Target, a DUF6457 domain-containing protein from Actinomycetes: MAIMHTWLDDVCTTLDLDRTILDRMTPEMLDLIRIVAHGPSRPGAPMTAFLVGLGAGQRFGRAEAGATGEGGAADPTEALATLVHENIDAVTALVRAKENDA

Starting binder, a 94-residue minibinder: SAEELKKASERIVDFLRPLVKEAREQFRREVASGSSGLSEEEIEEVEEEFDEMLESLDFIKNWIRRKEVLTPADLLGFYFFVLAMKAVVIDPNN

In silico complex, binder last:
Amino acid sequence: MAIMHTWLDDVCTTLDLDRTILDRMTPEMLDLIRIVAHGPSRPGAPMTAFLVGLGAGQRFGRAEAGATGEGGAADPTEALATLVHENIDAVTALVRAKENDA
Amino acid sequence: SAEELKKASERIVDFLRPLVKEAREQFRREVASGSSGLSEEEIEEVEEEFDEMLESLDFIKNWIRRKEVLTPADLLGFYFFVLAMKAVVIDPNN
């Protein structure tokens, strides 16, 4: 996975993110992946994770665009982590709702 | 650069595809040896899961190819896709 590590370093540099914040998000994302894989769809877990990350990034981009100058997030890495957490919680709630319907 | 990141992302998908195929072949060997313990119906369900994961890889590669540039949001989504594919296929007990 040497190609993956180099690519992830480039992604973090491009996003102005500390690589360690991605590692911090990993356990929570892996928990979501497990929930999806054991519940509604094992093969759907990668696409679900994709949408969680894409959605959080788009929300972050909109928040940064609307908060120019001093109005931007004091810690953009933590702001992104919060949005990822929120999207994970939303999808977890959706999976739990589907389980109750079964 | 933007072009280099796009090409690297496509190469990661191309790297993952044979790993998924190898996991499918390992599963088929377990079935053939009788060590899986799965019914015919369960075997077919697992085969469909591999088909769907391979389709997801093709979908993501086509999605990358259609983008002129991968935005930061695109890269975050792709990163989590790769993490999940690894977790589900390469390390399935997690």

The site is a mostly helical, hydrophobic surface running from the target's Trp7 and Val11, past Met29 and Ile33, to Pro46, Met47, Phe50 and Gly53, with Arg42 at one edge. The binder lays its third helix along it, flanked by the other two. All structures and effects here are computed, so each verdict comes from a prediction and not from an experiment.

The first mutant is Trp63Phe+Phe78Leu. The binder's Trp63 rests on target Phe50, and its Phe78 on target Trp7. Carrying these changes, the binder is predicted to attach about as firmly as before. Both smaller side chains keep their partners, and Leu78 also reaches Phe50, so a hydrophobic group may be enough at either spot. The start remains the working design.

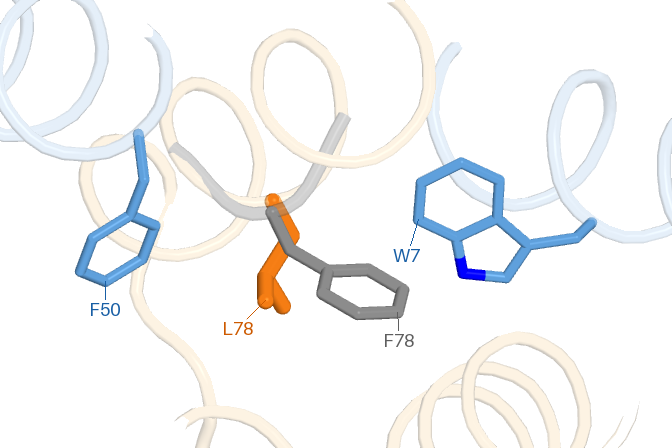
Phe78Leu beside target Trp7 and Phe50, with the old side chain gray, the new one orange and target residues blue. Each close-up shows one of several predicted models, with close polar atoms joined by dashes; a bond that most other predictions lack is treated as absent in the text.

Next is Phe80Leu+Ala84Tyr, both in the third helix. Phe80 sits among target Met25, Met29, Ala49, Gly53 and Val84, while Ala84 faces target Ile33 and Pro46. The pair likely makes a much looser binder. Leu80 loses Met25 and Ala49 though it picks up Val52, and Tyr84 gains no partners for its bulk. An underfilled pocket, crowding or both could be responsible.

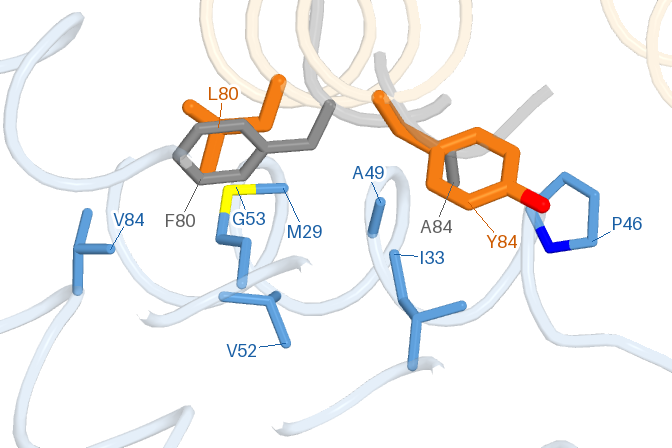
Phe80Leu and Ala84Tyr among target Met29, Ile33, Pro46, Ala49 and Gly53.

In Glu49Val+Phe81Tyr+Asn94Gln, the outgoing Glu49 forms a salt bridge with target Arg42, Phe81 covers target Pro46, Met47 and Phe50, and Asn94 grazes target Arg34. With these applied, modelled binding stays flat. Tyr81 keeps the same partners, and Val49 still lies against Arg42 and Pro43, suggesting that the salt bridge is dispensable.

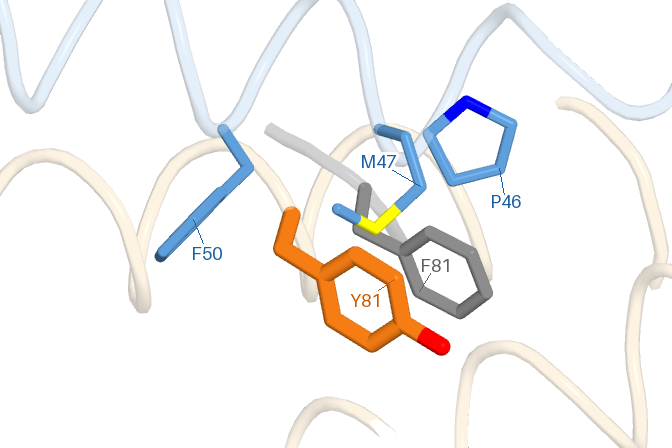
Phe81Tyr against target Pro46, Met47 and Phe50.

Ile60Leu+Gly77Leu+Met85Leu puts leucine at three sites. Ile60 contacts target Met47 and Phe50, Gly77 skims target Ala49, Phe50, Gly53 and Leu54, and Met85 meets target Pro46. This set strongly disfavors predicted binding. No reliable complex emerges, so there are no contacts to read. My suspect is position 77, where glycine may let the helices approach closely.

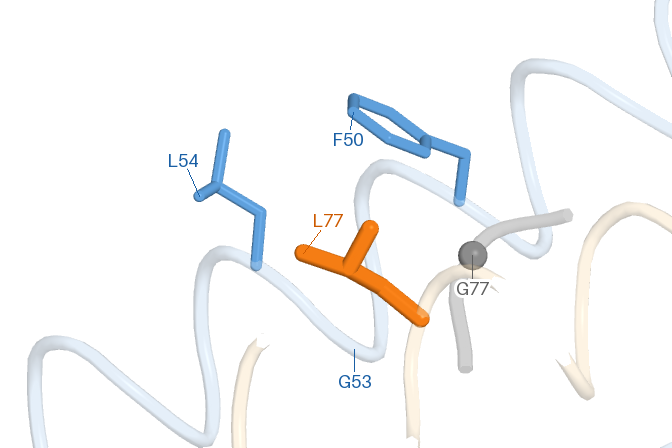
Gly77Leu near target Phe50, Gly53 and Leu54.

Glu49Asn+Ser56Ala+Phe80Trp alters the Arg42 salt bridge, a serine touching target Met47, and the ring beside target Met25 and Met29. The resulting complex is likely no different in strength from the working design's. Asn49 lets go of Arg42, Ala56 keeps Met47, and Trp80 retains all of the phenylalanine's partners. That pocket apparently accepts a larger aromatic.

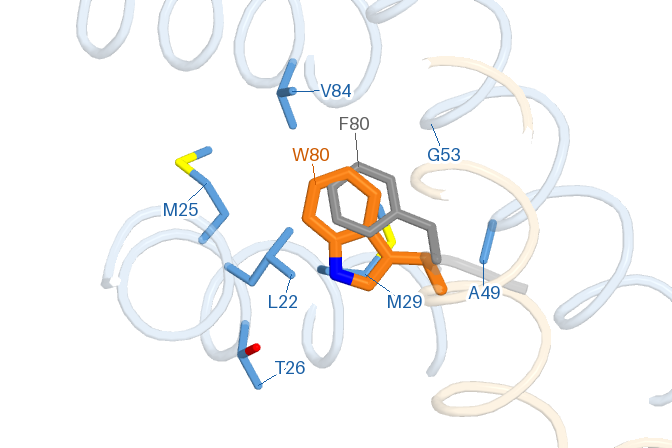
Phe80Trp among target Met25, Met29, Ala49, Gly53 and Val84.

Then comes Glu49Asp+Glu52Lys+Leu75Phe. Both glutamates border target Pro43, and Leu75 touches target Trp7 and Val11. Predicted affinity stays at baseline. Asp49 loses the salt bridge, Lys52 still meets Pro43, and Phe75 adds target Leu15. Even a charge reversal seems tolerated on this edge.

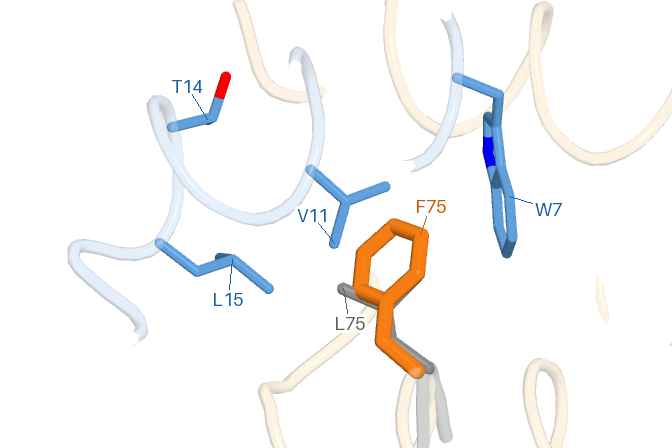
Phe75 from Leu75Phe beside target Trp7, Val11 and Leu15.

Met53Tyr+Asn94Ser changes a second-helix methionine lying on target Pro43 and the terminal residue near target Arg34. Carrying both, the binder is expected to attach more firmly, and this becomes the working design. Tyr53 stays on Pro43, Ser94 only brushes target Met1, and binder Lys86 now meets target Met4, while the Glu49 salt bridge disappears. Aromatic rings stack well on proline, which could explain the gain, though neither change is tested alone.

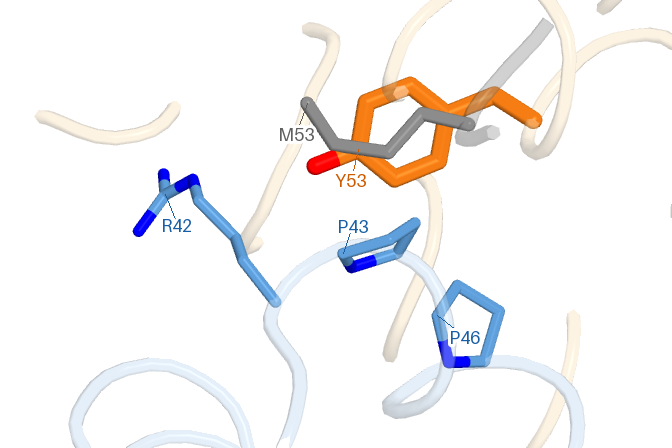
Met53Tyr near target Arg42, Pro43 and Pro46.

On that background, Glu49Leu+Phe80Tyr+Phe81Trp replaces a neighbor of target Pro43 and the two central rings, which lie over target Met29 and Pro46 respectively. This likely gives a looser binder. Tyr80 loses target Met25 and Val84, Trp81 loses Met47, and binder Val88 gives up its backbone hydrogen bond to Arg42. A hydroxyl may sit poorly in the greasy pocket at 80, or tryptophan may be too bulky at 81.

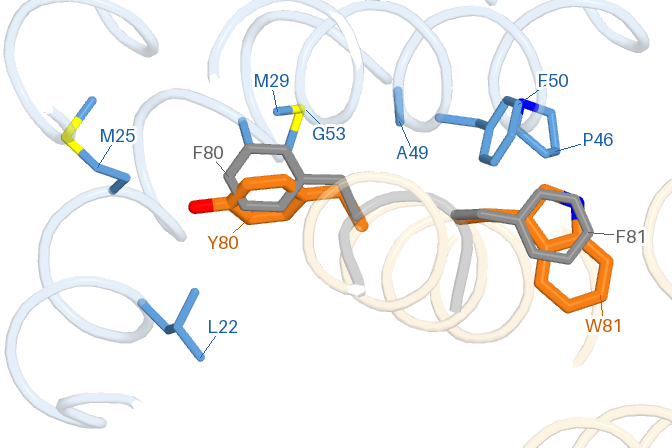
Phe80Tyr and Phe81Trp with target Met25, Met29, Pro46 and Phe50.

Ala84Ile+Lys86Pro swaps the alanine facing target Ile33 and Pro46 and the lysine on target Met4. Computed binding goes down. Ile84 adds target Met29, Leu30, Ala45 and Ala49, but the binder shifts, its Leu83 loses Met29 and Leu30, and Pro86 has no stable partner. The isoleucine may be displacing its neighbor, and proline probably strains the helix.

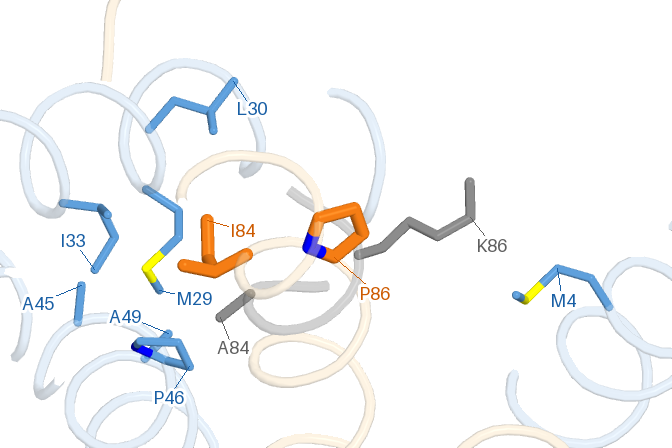
Ala84Ile and Lys86Pro with target Met4, Leu30, Ile33 and Pro46.

Leu5Glu+Ala87Glu puts acids in place of a leucine touching target Leu15 and an alanine just reaching target Leu30. The pair is neutral for predicted binding. Glu87 lies along Leu30 and Ile33 and forms a salt bridge with target Arg34, while Glu5 largely leaves Leu15. The effects may cancel, or both may be small.

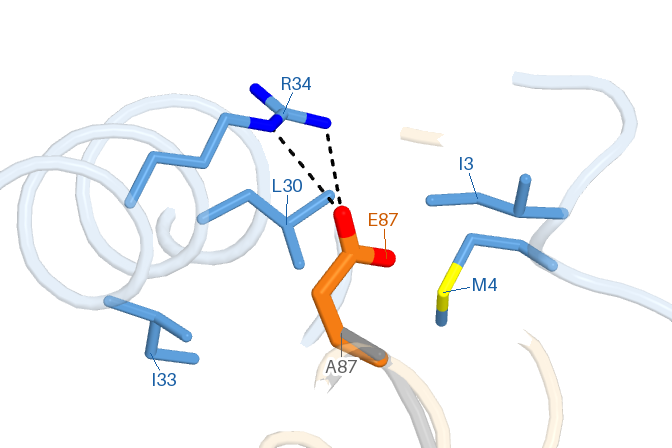
Ala87Glu beside target Leu30, Ile33 and Arg34.

Gly77Leu+Phe80Met+Ala84Phe alters one face of the third helix, opposite target Gly53, Met29 and Ile33. The complex is likely far looser than with the working design. The model cannot settle on a placement for it. Enlarging both small residues plausibly holds the helix off the target, although losing the ring at 80 may contribute.

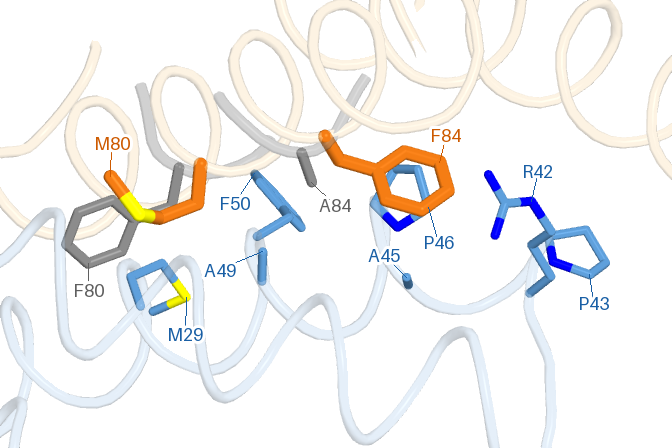
Phe80Met and Ala84Phe, laid onto the earlier design's pose, near target Met29, Pro46 and Phe50.

Leu75Ile+Phe80Val+Ala84Tyr changes a leucine now touching target Leu15 and Leu17, the ring by target Met29, and the alanine by target Ile33. Predicted affinity falls sharply. Val80 keeps only Met29 and Ala49, Tyr84 stretches toward target Ala37, and the binder moves, pulling Tyr53 off Pro43. Shrinking 80 apparently does not make useful room for a ring at 84.

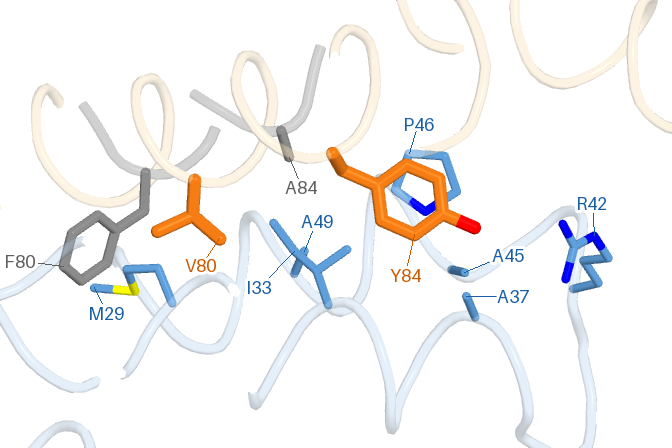
Ala84Tyr and Phe80Val with target Met29, Ile33, Ala37 and Ala49.

In Gly77Met+Tyr79Trp, the glycine lies close to target Phe50 and Gly53, and the tyrosine nestles among target Leu8, Cys12, Leu17 and Leu22. The binder is predicted to attach much less firmly. Trp79 trades Leu8 for Val11. Met77 presses against Phe50, Gly53 and Leu54, while binder Ala73 and Leu76 lose contacts on that same target helix, as if the methionine were wedging the surfaces apart.

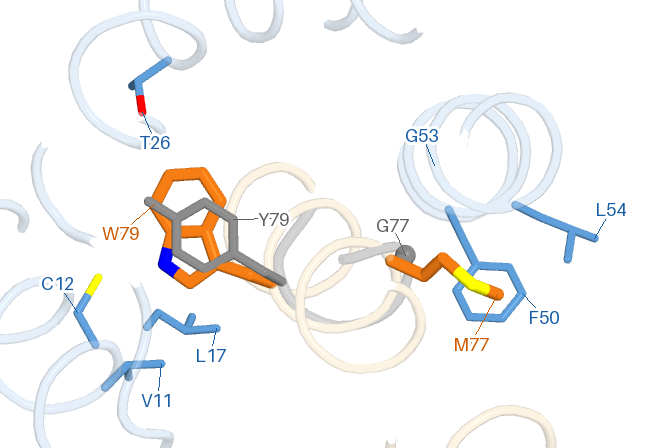
Tyr79Trp and Gly77Met with target Val11, Cys12, Leu17, Phe50 and Leu54.

Trp63Tyr+Ala73Phe+Ala84Val replaces the ring on target Phe50, an alanine against target Gly57 and Gln58, and the alanine at target Ile33 and Pro46. This likely makes a far looser binder. Tyr63 keeps Phe50 and both enlarged residues gain neighbors, but binder Leu83 loses Leu30 and Lys86 loses Met4. Crowding at either former alanine is a reasonable guess.

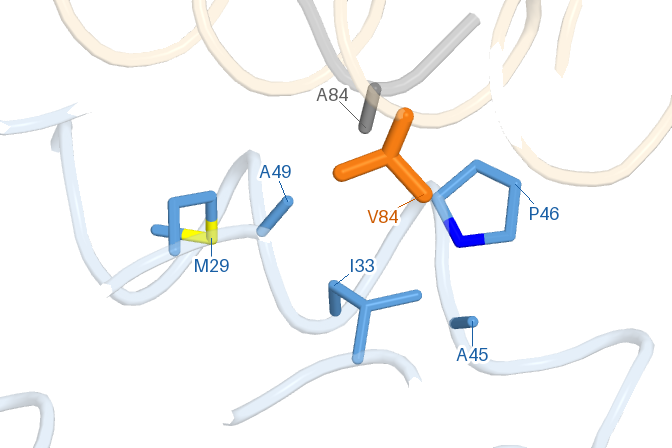
Ala84Val among target Met29, Ile33, Ala45, Pro46 and Ala49.

With Ser9Ala+Leu19Lys+Lys86Ser, the outgoing Ser9 grazes target Leu15, Leu19 has no lasting target contact, and Lys86 leans on target Met4. Modelled binding goes up, making this the working design. Ser86 keeps Met4 and hydrogen-bonds to target Trp7, and binder Tyr79 adds Val11. A short hydroxyl suits an indole NH and may be the reason, but Ala9 and Lys19 could help indirectly despite making no new contacts.

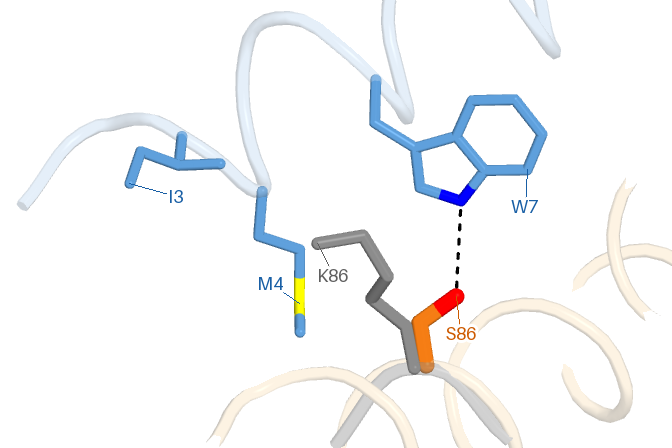
Lys86Ser beside target Ile3, Met4 and Trp7.

Phe81Leu+Ala87Gln+Asp91Glu changes the ring over target Pro46, Met47 and Phe50, plus two residues that brush target Met4. The set comes out neutral for predicted binding. Leu81 loses Met47 and binder Val88 loses its hydrogen bond, while Gln87 meets target Leu30 and Glu91 hydrogen-bonds to the backbone of target Met1. Gains and losses may balance.

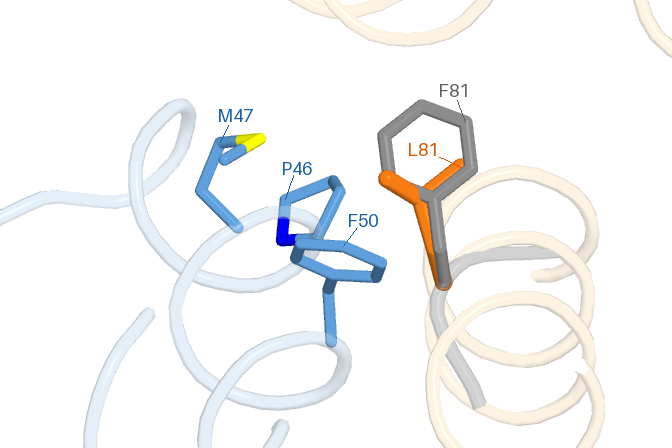
Phe81Leu against target Pro46, Met47 and Phe50.

Ala73Gly+Tyr79His shrinks the alanine on target Gly57 and Gln58 and the tyrosine among target Leu8, Val11, Cys12, Leu17 and Leu22. The complex is likely looser than with the working design. Gly73 barely reaches the target, and His79 keeps only Leu8 and Leu22. A smaller, more polar ring probably fills this hydrophobic pocket poorly, and glycine may also weaken the helix.

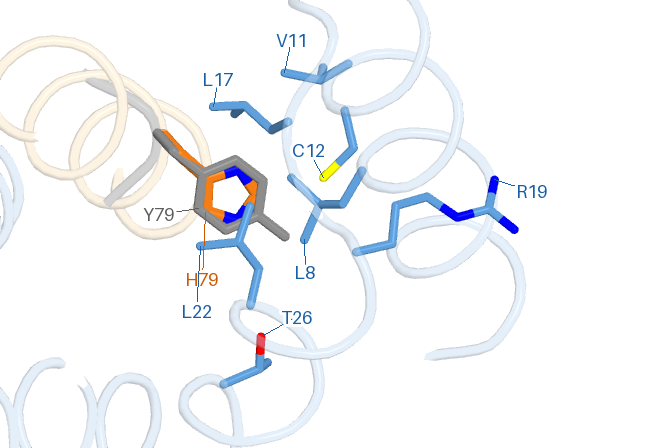
Tyr79His among target Leu8, Val11, Cys12, Leu17 and Leu22.

The best design overall carries Ser9Ala+Leu19Lys+Met53Tyr+Lys86Ser+Asn94Ser. It is predicted to bind far better than the start, with a confidently modelled interface.

Final sequence: SAEELKKAAERIVDFLRPKVKEAREQFRREVASGSSGLSEEEIEEVEEEFDEYLESLDFIKNWIRRKEVLTPADLLGFYFFVLAMSAVVIDPNS

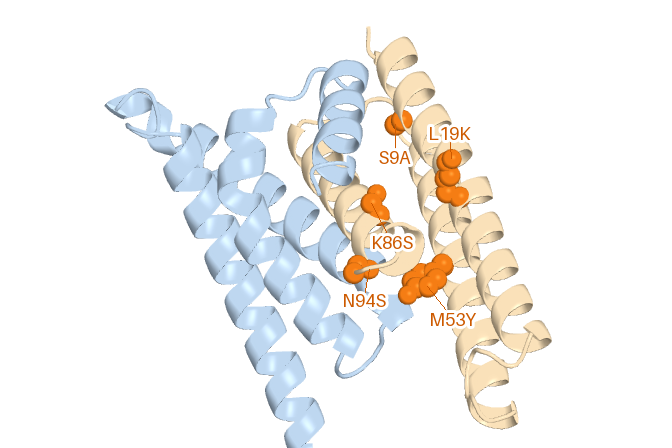
The final complex, with the target pale blue, the binder pale orange and side chains that differ from the start as orange spheres.

The predictions favor a close-fitting, hydrophobic third helix on the binder. They favor tyrosine at 79 for the target's Leu8 and Leu22 pocket, phenylalanine or tryptophan at 80 by target Met29, and phenylalanine, tyrosine or leucine at 81 over target Pro46 and Phe50. Binder Leu76 and Leu83, never varied, complete that face. At the flanks, the improved designs bring Tyr53 against target Pro43 and Ser86 against target Trp7, while binder positions 49, 52 and 87 look permissive and salt bridges bring no evident benefit.

Keep the binder's Gly77 and Ala84 small, and probably leave Ala73 alone. Every mutant enlarging one of them is predicted to bind worse, even when the new side chain touches more of the target. The predictions also argue against smaller aliphatic residues at 80 and proline at 86. Since changes always come in groups, the patterns that repeat deserve the most trust.